Researcher: A helix on the target presents a methionine, and the nanobody's side chains gather around it. The target is a response regulatory domain-containing protein from Planctomycetota.

Target sequence: MNRQDIQVLLVTEDADLVVTLGHALMTGLSANLTVSDRVEQAGVLAESNAFDVIVASQHVSDGTGLSMLADQSGDAATPVILLDDEMDAQRILTALRLGAADVFVKPFDLPRLINAIRRAADRRRKHRQDTSRANRLRKVSSRLVKDRKELRDRVDLICRDLVQAYRRLAEKVVGSGPGSSEPEKTGELV

Starting nanobody: QVQLVESGGGLVQAGGSLRLSCGASGTHTKPEFVGWYRQASGKQRELVASILENGSTYYADSVKGRFTISRDNAKNTVYLQMNSLKPEDTAVYYCKALARVDSISSFYWGQGTQVTVSS

Folding the sequences together gives this model.
């Protein structure tokens, strides 16, 4: 798989859309396309794969493009572009408030859709790179904290052993006067 | 699991012809579409020709009239007939297909075949 290619998840039951958009992606954008005809399956795919953008039809038998968008929340969310059959101002406003990357209504302007896909994917890749860099820094920091603790624990053990050895020497010196120089032999007499 | 295997590449003199083949395995259905791409050294990969499930074809301007894409449905194989080859056609040629497995359609790439056109 070419990592330079944009990873697109298309969620739709419209077979003509699959062919039309798929071909436009082949001619206009270096992209890899995965297509699911169910919202639930698309959700599982999005959790197990690193997509740069989701393009979802509003109407799917088991759900809606809006429900896909609502499920994509937070800083790690994959951008969602909604494709709609109808100009519905309230639905468009809802999609935008939920953070949709863009909304398109049929008939789609394919060059503008391709550009929207590119822009959304570029922003997603930049965000993922920034997050990966931050996570690497957190891992290094966590490793340094752990290494310091392990070193401290090892020093503590050495210090404890030295204190115990000093105590044994001190006990032998105190008990090494005449008549008490061999307490260890007492186990044999006693 | 879908695998695409290209064949038919090689060395040919300018003005010659080659036929590339792209065989698909791991699916029982025809791909929704198949495209041939090429990548010359130091350049970006470009779409050369494509064929849709319904037989519709597309050709890049640089190859129109010289290249023909076709499909053998019985063998699940797509061909690119390349005629009147020019040194500028020298590249690694890749096939790419949108294919369905278990209700999921995805793009799949072949590994590529080298075409070299000598002057």
């Amino acid at each position: 798989m070419n990592r330079q290619d944009i990873q697109v998840l298309l969620v739709t039951e419209d077979a003509d859309l699959v062919v039309t958009l798929g071909h436009a992606l082949m001619t206009g954008l270096s992209a890899n396309l995965t297509v699911s005809d169910r919202v639930e399956q698309a959700g599982v795919l999005a959790e197990s794969n690193a997509f740069d953008v989701i393009v979802a039809s509003q109407h799917v038998s088991d759900g809606t493009g809006l429900s896909m968008l609502a499920d994509q929340s937070g800083d790690a969310a994959t951008p969602v572009i909604l494709l709609d059959d109808e100009m519905d101002a309230q639905r468009i406003l809802t999609a935008l408030r939920l953070g949709a990357a863009d909304v398109f209504v049929k008939p789609f302007d394919l060059p503008r859709l391709i550009n929207a896909i590119r822009r959304a994917a570029d922003r997603r890749r930049k965000h993922r790179q920034d997050t990966s860099r931050a996570n690497r820094l957190r891992k290094v920091s966590s490793r340094l904290v752990k290494d310091r603790k392990e070193l401290r624990d090892r020093v503590d053990l050495i210090c404890r052993d030295l204190v115990q050895a000093y105590r044994r020497l001190a006990e032998k010196v105190v008990g090494s006067g005449p008549g008490s120089s061999e307490p260890e032999k007492t186990g044999e007499l006693v | 699991q879908v695998q695409l295997v290209e064949s038919g590449g090689g060395l040919v003199q300018a003005g010659g012809s080659l036929r590339l083949s792209c065989g698909a395995s791991g699916t029982h259905t025809k791909p929704e579409f198949v495209g041939w791409y090429r990548q010359a050294s130091g350049k970006q990969r470009e779409l050369v020709a494509s064929i849709l499930e319904n037989g519709s074809t597309y050709y890049a301007d640089s190859v129109k009239g010289r290249f023909t894409i076709s499909r053998d449905n019985a063998k699940n194989t797509v061909y690119l007939q390349m005629n009147s080859l020019k040194p500028e056609d020298t590249a690694v040629y890749y096939c790419k297909a949108l294919a369905r497995v278990d209700s999921i359609s995805s793009f799949y790439w072949g590994q590529g075949t080298q075409v070299t056109v000598s002057s």

How do they meet?

Modeller: Every structure and outcome here is a computed estimate, not a measurement. Numbering runs sequentially along each chain, without an antibody scheme. The nanobody's framework, CDR1 and CDR2 cover the target helix carrying Val19, Gly22, His23 and Met26. CDR3 pairs with the target strand at Leu33 and Val35 and reaches another helix at Gln41 and Leu45.

Researcher: With that design as the reference, does F33S in CDR1 weaken binding?

Modeller: No, predicted binding looks about the same. Phe33 rests against the target's Val19, Gly22 and Met26, while serine only grazes Val19 and Met26. The binder's Tyr58 also loses the target's Thr27. Apparently the ring is dispensable, but the reference stays.

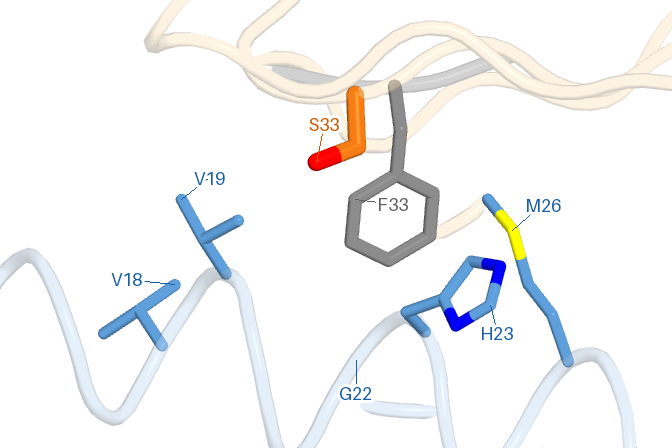
F33S near the target's Val19, Gly22 and Met26, with the old side chain gray, the new one orange and target residues blue. In every panel, a dashed line is a polar contact in that particular model; a bond that most other predictions lack is treated as absent in the text.

Researcher: Rate F107I, in CDR3.

Modeller: Harmful, most likely. Phe107 lies against the target's Met26, Asn32 and Leu33, with a backbone hydrogen bond to Leu33. Isoleucine yields no reliable pose, perhaps because branching next to the backbone fits poorly here.

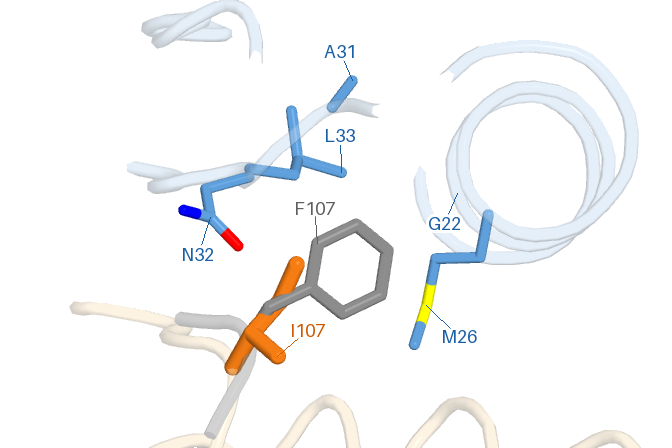
F107I beside the target's Met26, Asn32 and Leu33.

Researcher: Assess whether F107H damages binding.

Modeller: It does; predicted binding suffers, and the docking becomes uncertain. Histidine keeps a ring, but a smaller, polar one, which may suit the target's greasy Met26 and Leu33 less well.

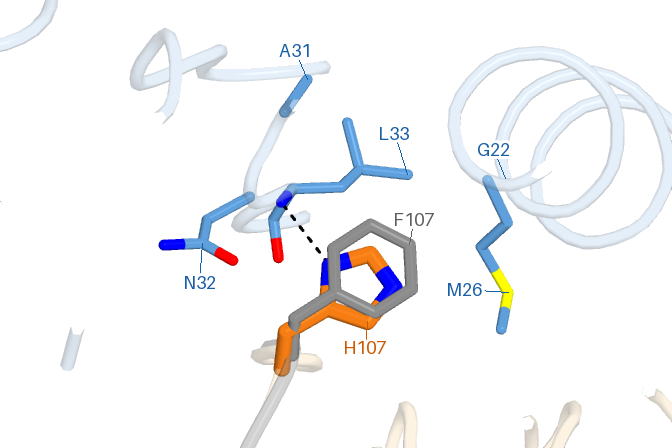
F107H with the target's Met26, Asn32 and Leu33.

Researcher: Does G35N, at the end of CDR1, weaken binding?

Modeller: Yes, it is predicted to. Gly35 only brushes the target's Met26, and asparagine leaves no dependable pose. Glycine may be providing room that a polar side chain would crowd.

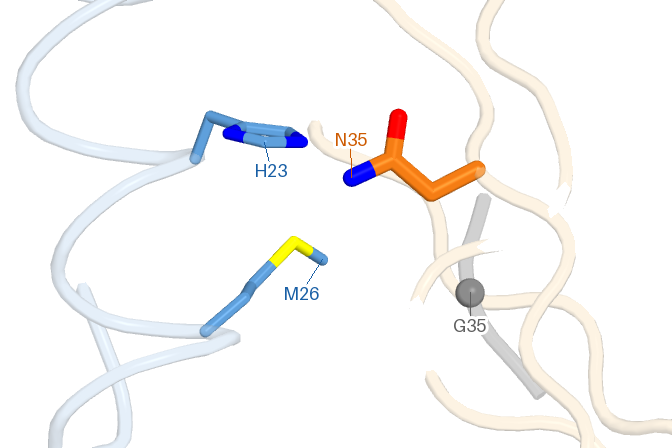
G35N near the target's His23 and Met26.

Researcher: How does F107M rate?

Modeller: Beneficial, most likely. Methionine keeps phenylalanine's contacts with the target's Met26, Asn32 and Leu33, including the backbone bond, and also reaches Gly22. Its flexible, unbranched chain probably settles better between helix and strand. This candidate becomes the reference.

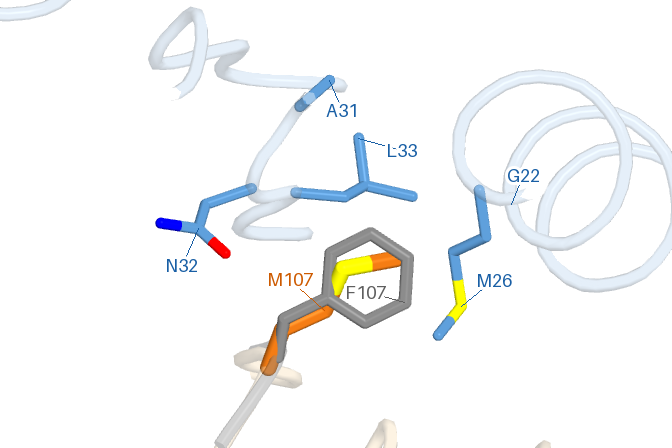
F107M among the target's Gly22, Met26, Asn32 and Leu33.

Researcher: Does E53N in CDR2 damage binding?

Modeller: It doesn't; modelled binding improves. Neither Glu53 nor Asn53 touches the target consistently, although the binder's Glu32 now meets the target's Val19. Removing the charge may act indirectly, but the contacts leave the cause open. The reference now carries F107M and E53N.

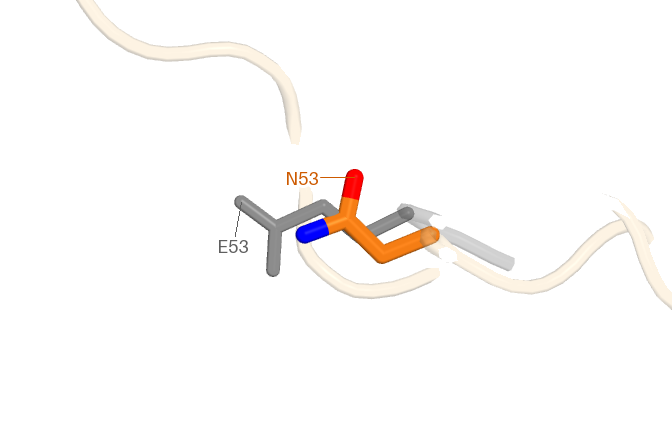
E53N, with no target residue close enough to draw.

Researcher: Does I104F in CDR3 weaken binding?

Modeller: Yes, in the prediction it does. Phenylalanine keeps Ile104's packing on the target's Gln41 and Leu45 and adds Ser36. The binder's Leu98 also gains the target's Val35, and its Ser106 hydrogen-bonds to Thr34. These additions don't explain the decline, so more contact need not mean a better fit.

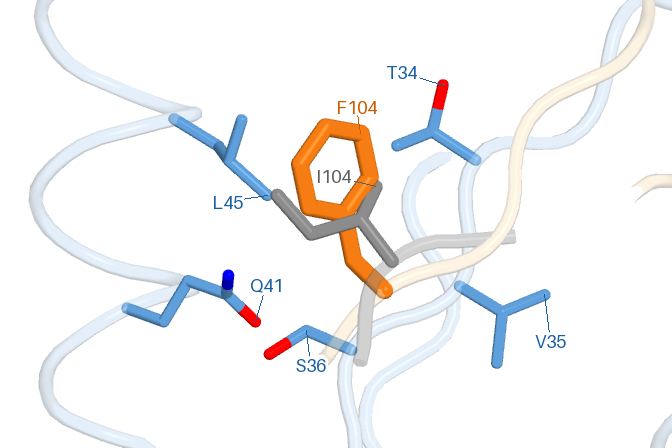
I104F by the target's Ser36, Gln41 and Leu45.

Researcher: Rate I104K.

Modeller: Very harmful, most likely. Isoleucine's packing on the target's Gln41 and Leu45 gives way to an uncertain pose. A charge is plausibly costly against that leucine.

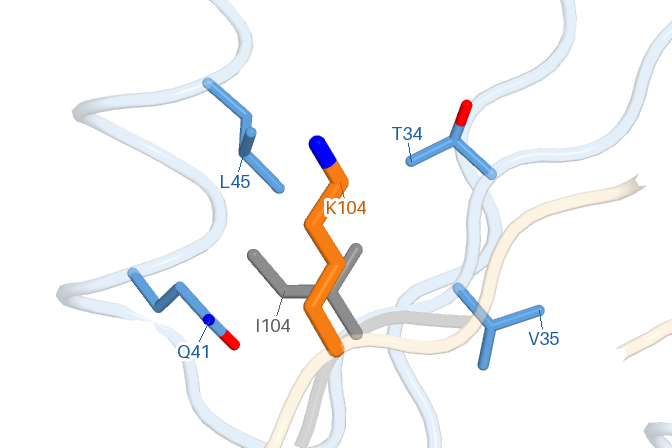
I104K near the target's Gln41 and Leu45.

Researcher: Assess whether Y58T in CDR2 damages binding.

Modeller: It doesn't; computed binding is roughly stable. Tyr58 leans on the target's His23, which threonine scarcely reaches, while the binder's Met107 picks up its contact with the target's Gly22 again. The ring seems to contribute little, and the reference is unchanged.

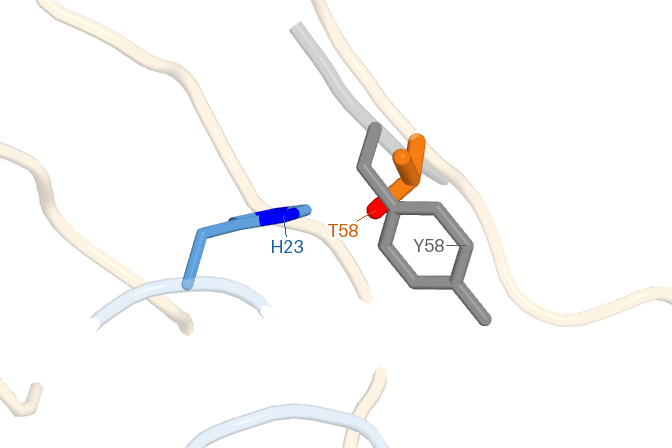
Y58T beside the target's His23.

Researcher: Does L98G in CDR3 weaken binding?

Modeller: Yes, sharply, by prediction. Leu98 makes only glancing contact with the target's Val18 and Leu33, yet glycine leaves no trustworthy pose. Leucine may support the loop's shape, which flexible glycine would loosen.

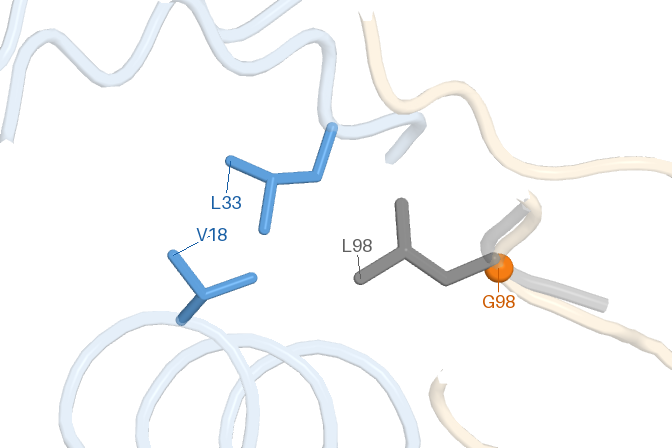
L98G near the target's Val18 and Leu33.

Researcher: How would you rate I104L?

Modeller: Very harmful, most likely. Leucine loses isoleucine's hold on the target's Gln41 and Leu45 and lies against Thr34 instead. The two are isomers, so shape appears to matter beyond greasiness.

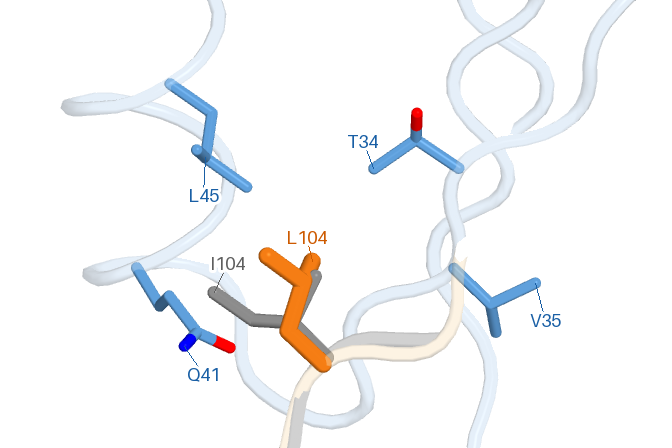
I104L with the target's Thr34, Gln41 and Leu45.

Researcher: Does F33W damage binding?

Modeller: It does; expected binding suffers. In the reference, Phe33 covers the target's Gly22, His23 and Met26, whereas tryptophan keeps only Met26. The binder's Glu32 leaves the target's Val19, and its Ser50 loses a hydrogen bond to His23. The larger ring probably cannot sit close to the helix.

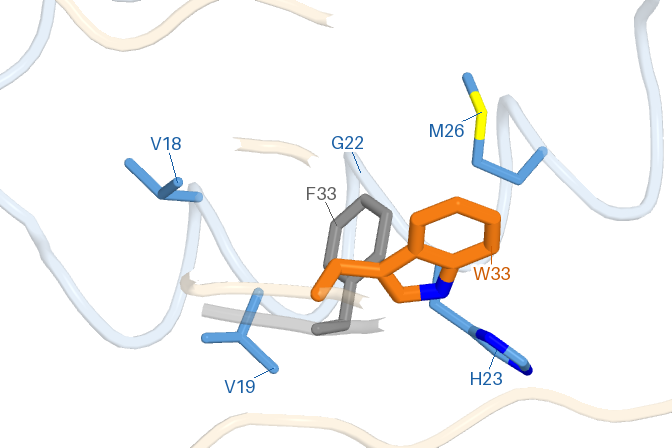
F33W beside the target's Gly22, His23 and Met26.

Researcher: Does S106P in CDR3 weaken binding?

Modeller: Yes, the predicted loss is large. Ser106 just skims the target's Leu33 and Thr34, but with proline the pose is unresolved. The binder's residues on either side bond to the target's backbone, and proline's rigid ring likely distorts that pairing.

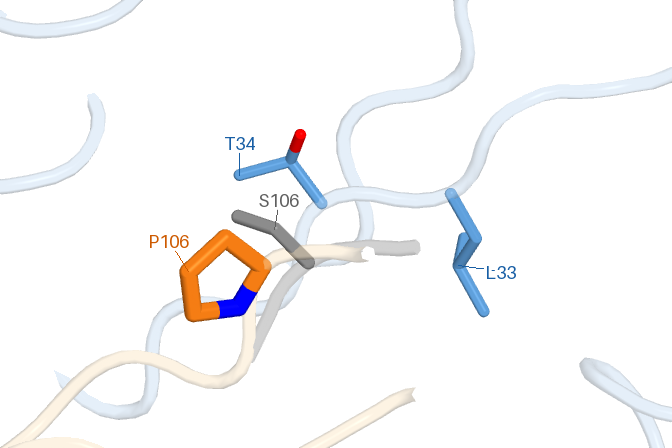
S106P alongside the target's Leu33 and Thr34.

Researcher: Rate I104E.

Modeller: Very harmful, most likely. No credible pose replaces isoleucine's packing on the target's Gln41 and Leu45. As with lysine, a charge seems ill-suited here, whatever its sign.

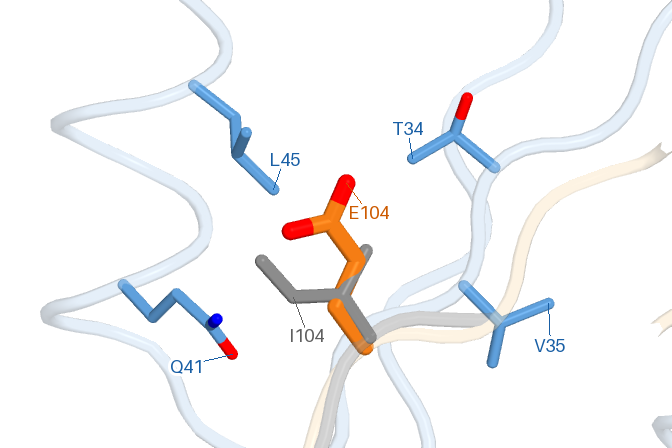
I104E near the target's Gln41 and Leu45.

Researcher: Assess whether S105N in CDR3 damages binding.

Modeller: It does; predicted binding suffers badly. Ser105 sits against the target's Val35 and shares a backbone hydrogen bond with it. Asparagine gives no convincing arrangement, possibly because it is too bulky for such close pairing.

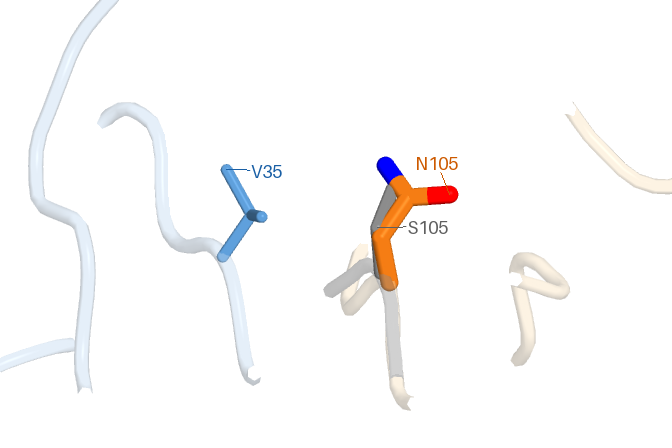
S105N next to the target's Val35.

Researcher: Does M107L weaken binding?

Modeller: Yes, severely, as modelled. Met107 fits against the target's Met26, Asn32 and Leu33 and bonds to Leu33's backbone, while leucine cannot be placed with confidence. Like isoleucine, it is shorter and branched, and may lack the reach of methionine or phenylalanine.

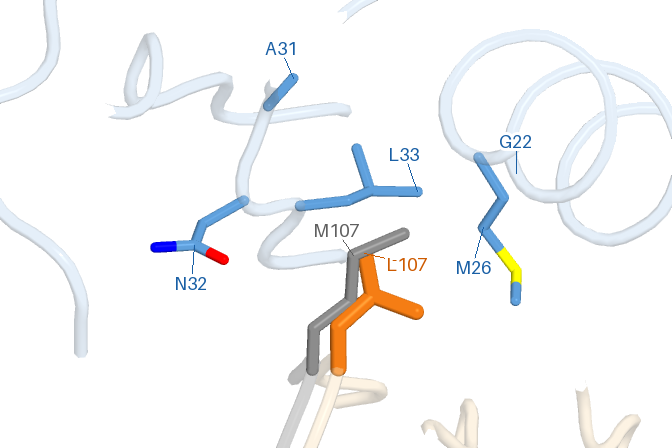
M107L by the target's Met26, Asn32 and Leu33.

Researcher: Rate F33L.

Modeller: Strongly beneficial, most likely. Leucine keeps phenylalanine's contacts with the target's Gly22, His23 and Met26, though the binder's Glu32 loses the target's Val19. The contacts alone don't account for the gain. Leucine may nestle against the helix more easily than a ring while filling space that serine leaves empty. This change is kept.

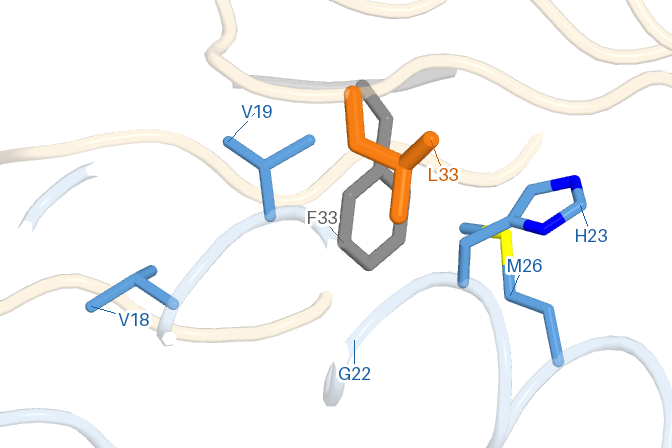
F33L against the target's Gly22, His23 and Met26.

Researcher: Which design comes out best overall?

Modeller: The one carrying F33L, E53N and F107M. It is predicted to bind far better than the start, with a confidently modelled interface.

Final nanobody: QVQLVESGGGLVQAGGSLRLSCGASGTHTKPELVGWYRQASGKQRELVASILNNGSTYYADSVKGRFTISRDNAKNTVYLQMNSLKPEDTAVYYCKALARVDSISSMYWGQGTQVTVSS

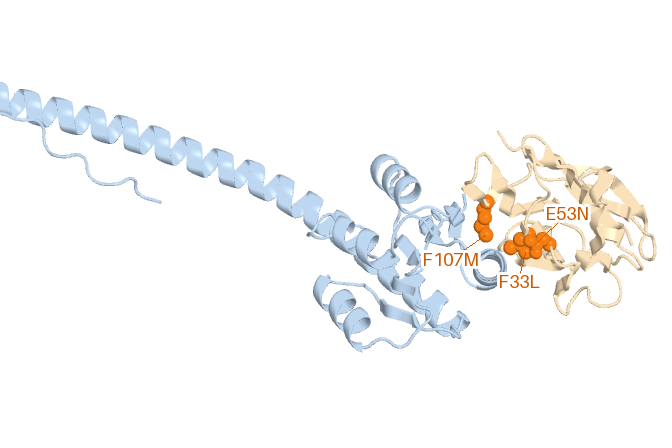
The final complex, target pale blue and binder pale orange, with side chains that differ from the start as orange spheres.

Researcher: What does this target want from a binder?

Modeller: The predictions favor well-fitted hydrophobic side chains around the target's Met26: leucine at binder position 33 and methionine at 107. They also favor a CDR3 that pairs with the target's Leu33 and Val35, keeping Ser105 small and Ile104 against the target's Gln41 and Leu45. Asparagine is preferred to glutamate at 53, and Tyr58 appears replaceable.

The binder's Tyr37, Leu47 and Lys96 also surround Met26, while its Ser50, Arg100 and Ser103 make polar links to the target's His23, Asp37 and Gln41, respectively. None of those binder positions is varied, so their importance is untested.

The predictions disfavor tryptophan at binder position 33, histidine or branched chains at 107, and a charge, phenylalanine or even leucine at 104. They also argue against asparagine at 105 and against disturbing Gly35, Leu98 or Ser106, which hardly touch the target but may preserve the space and loop shape the interface needs.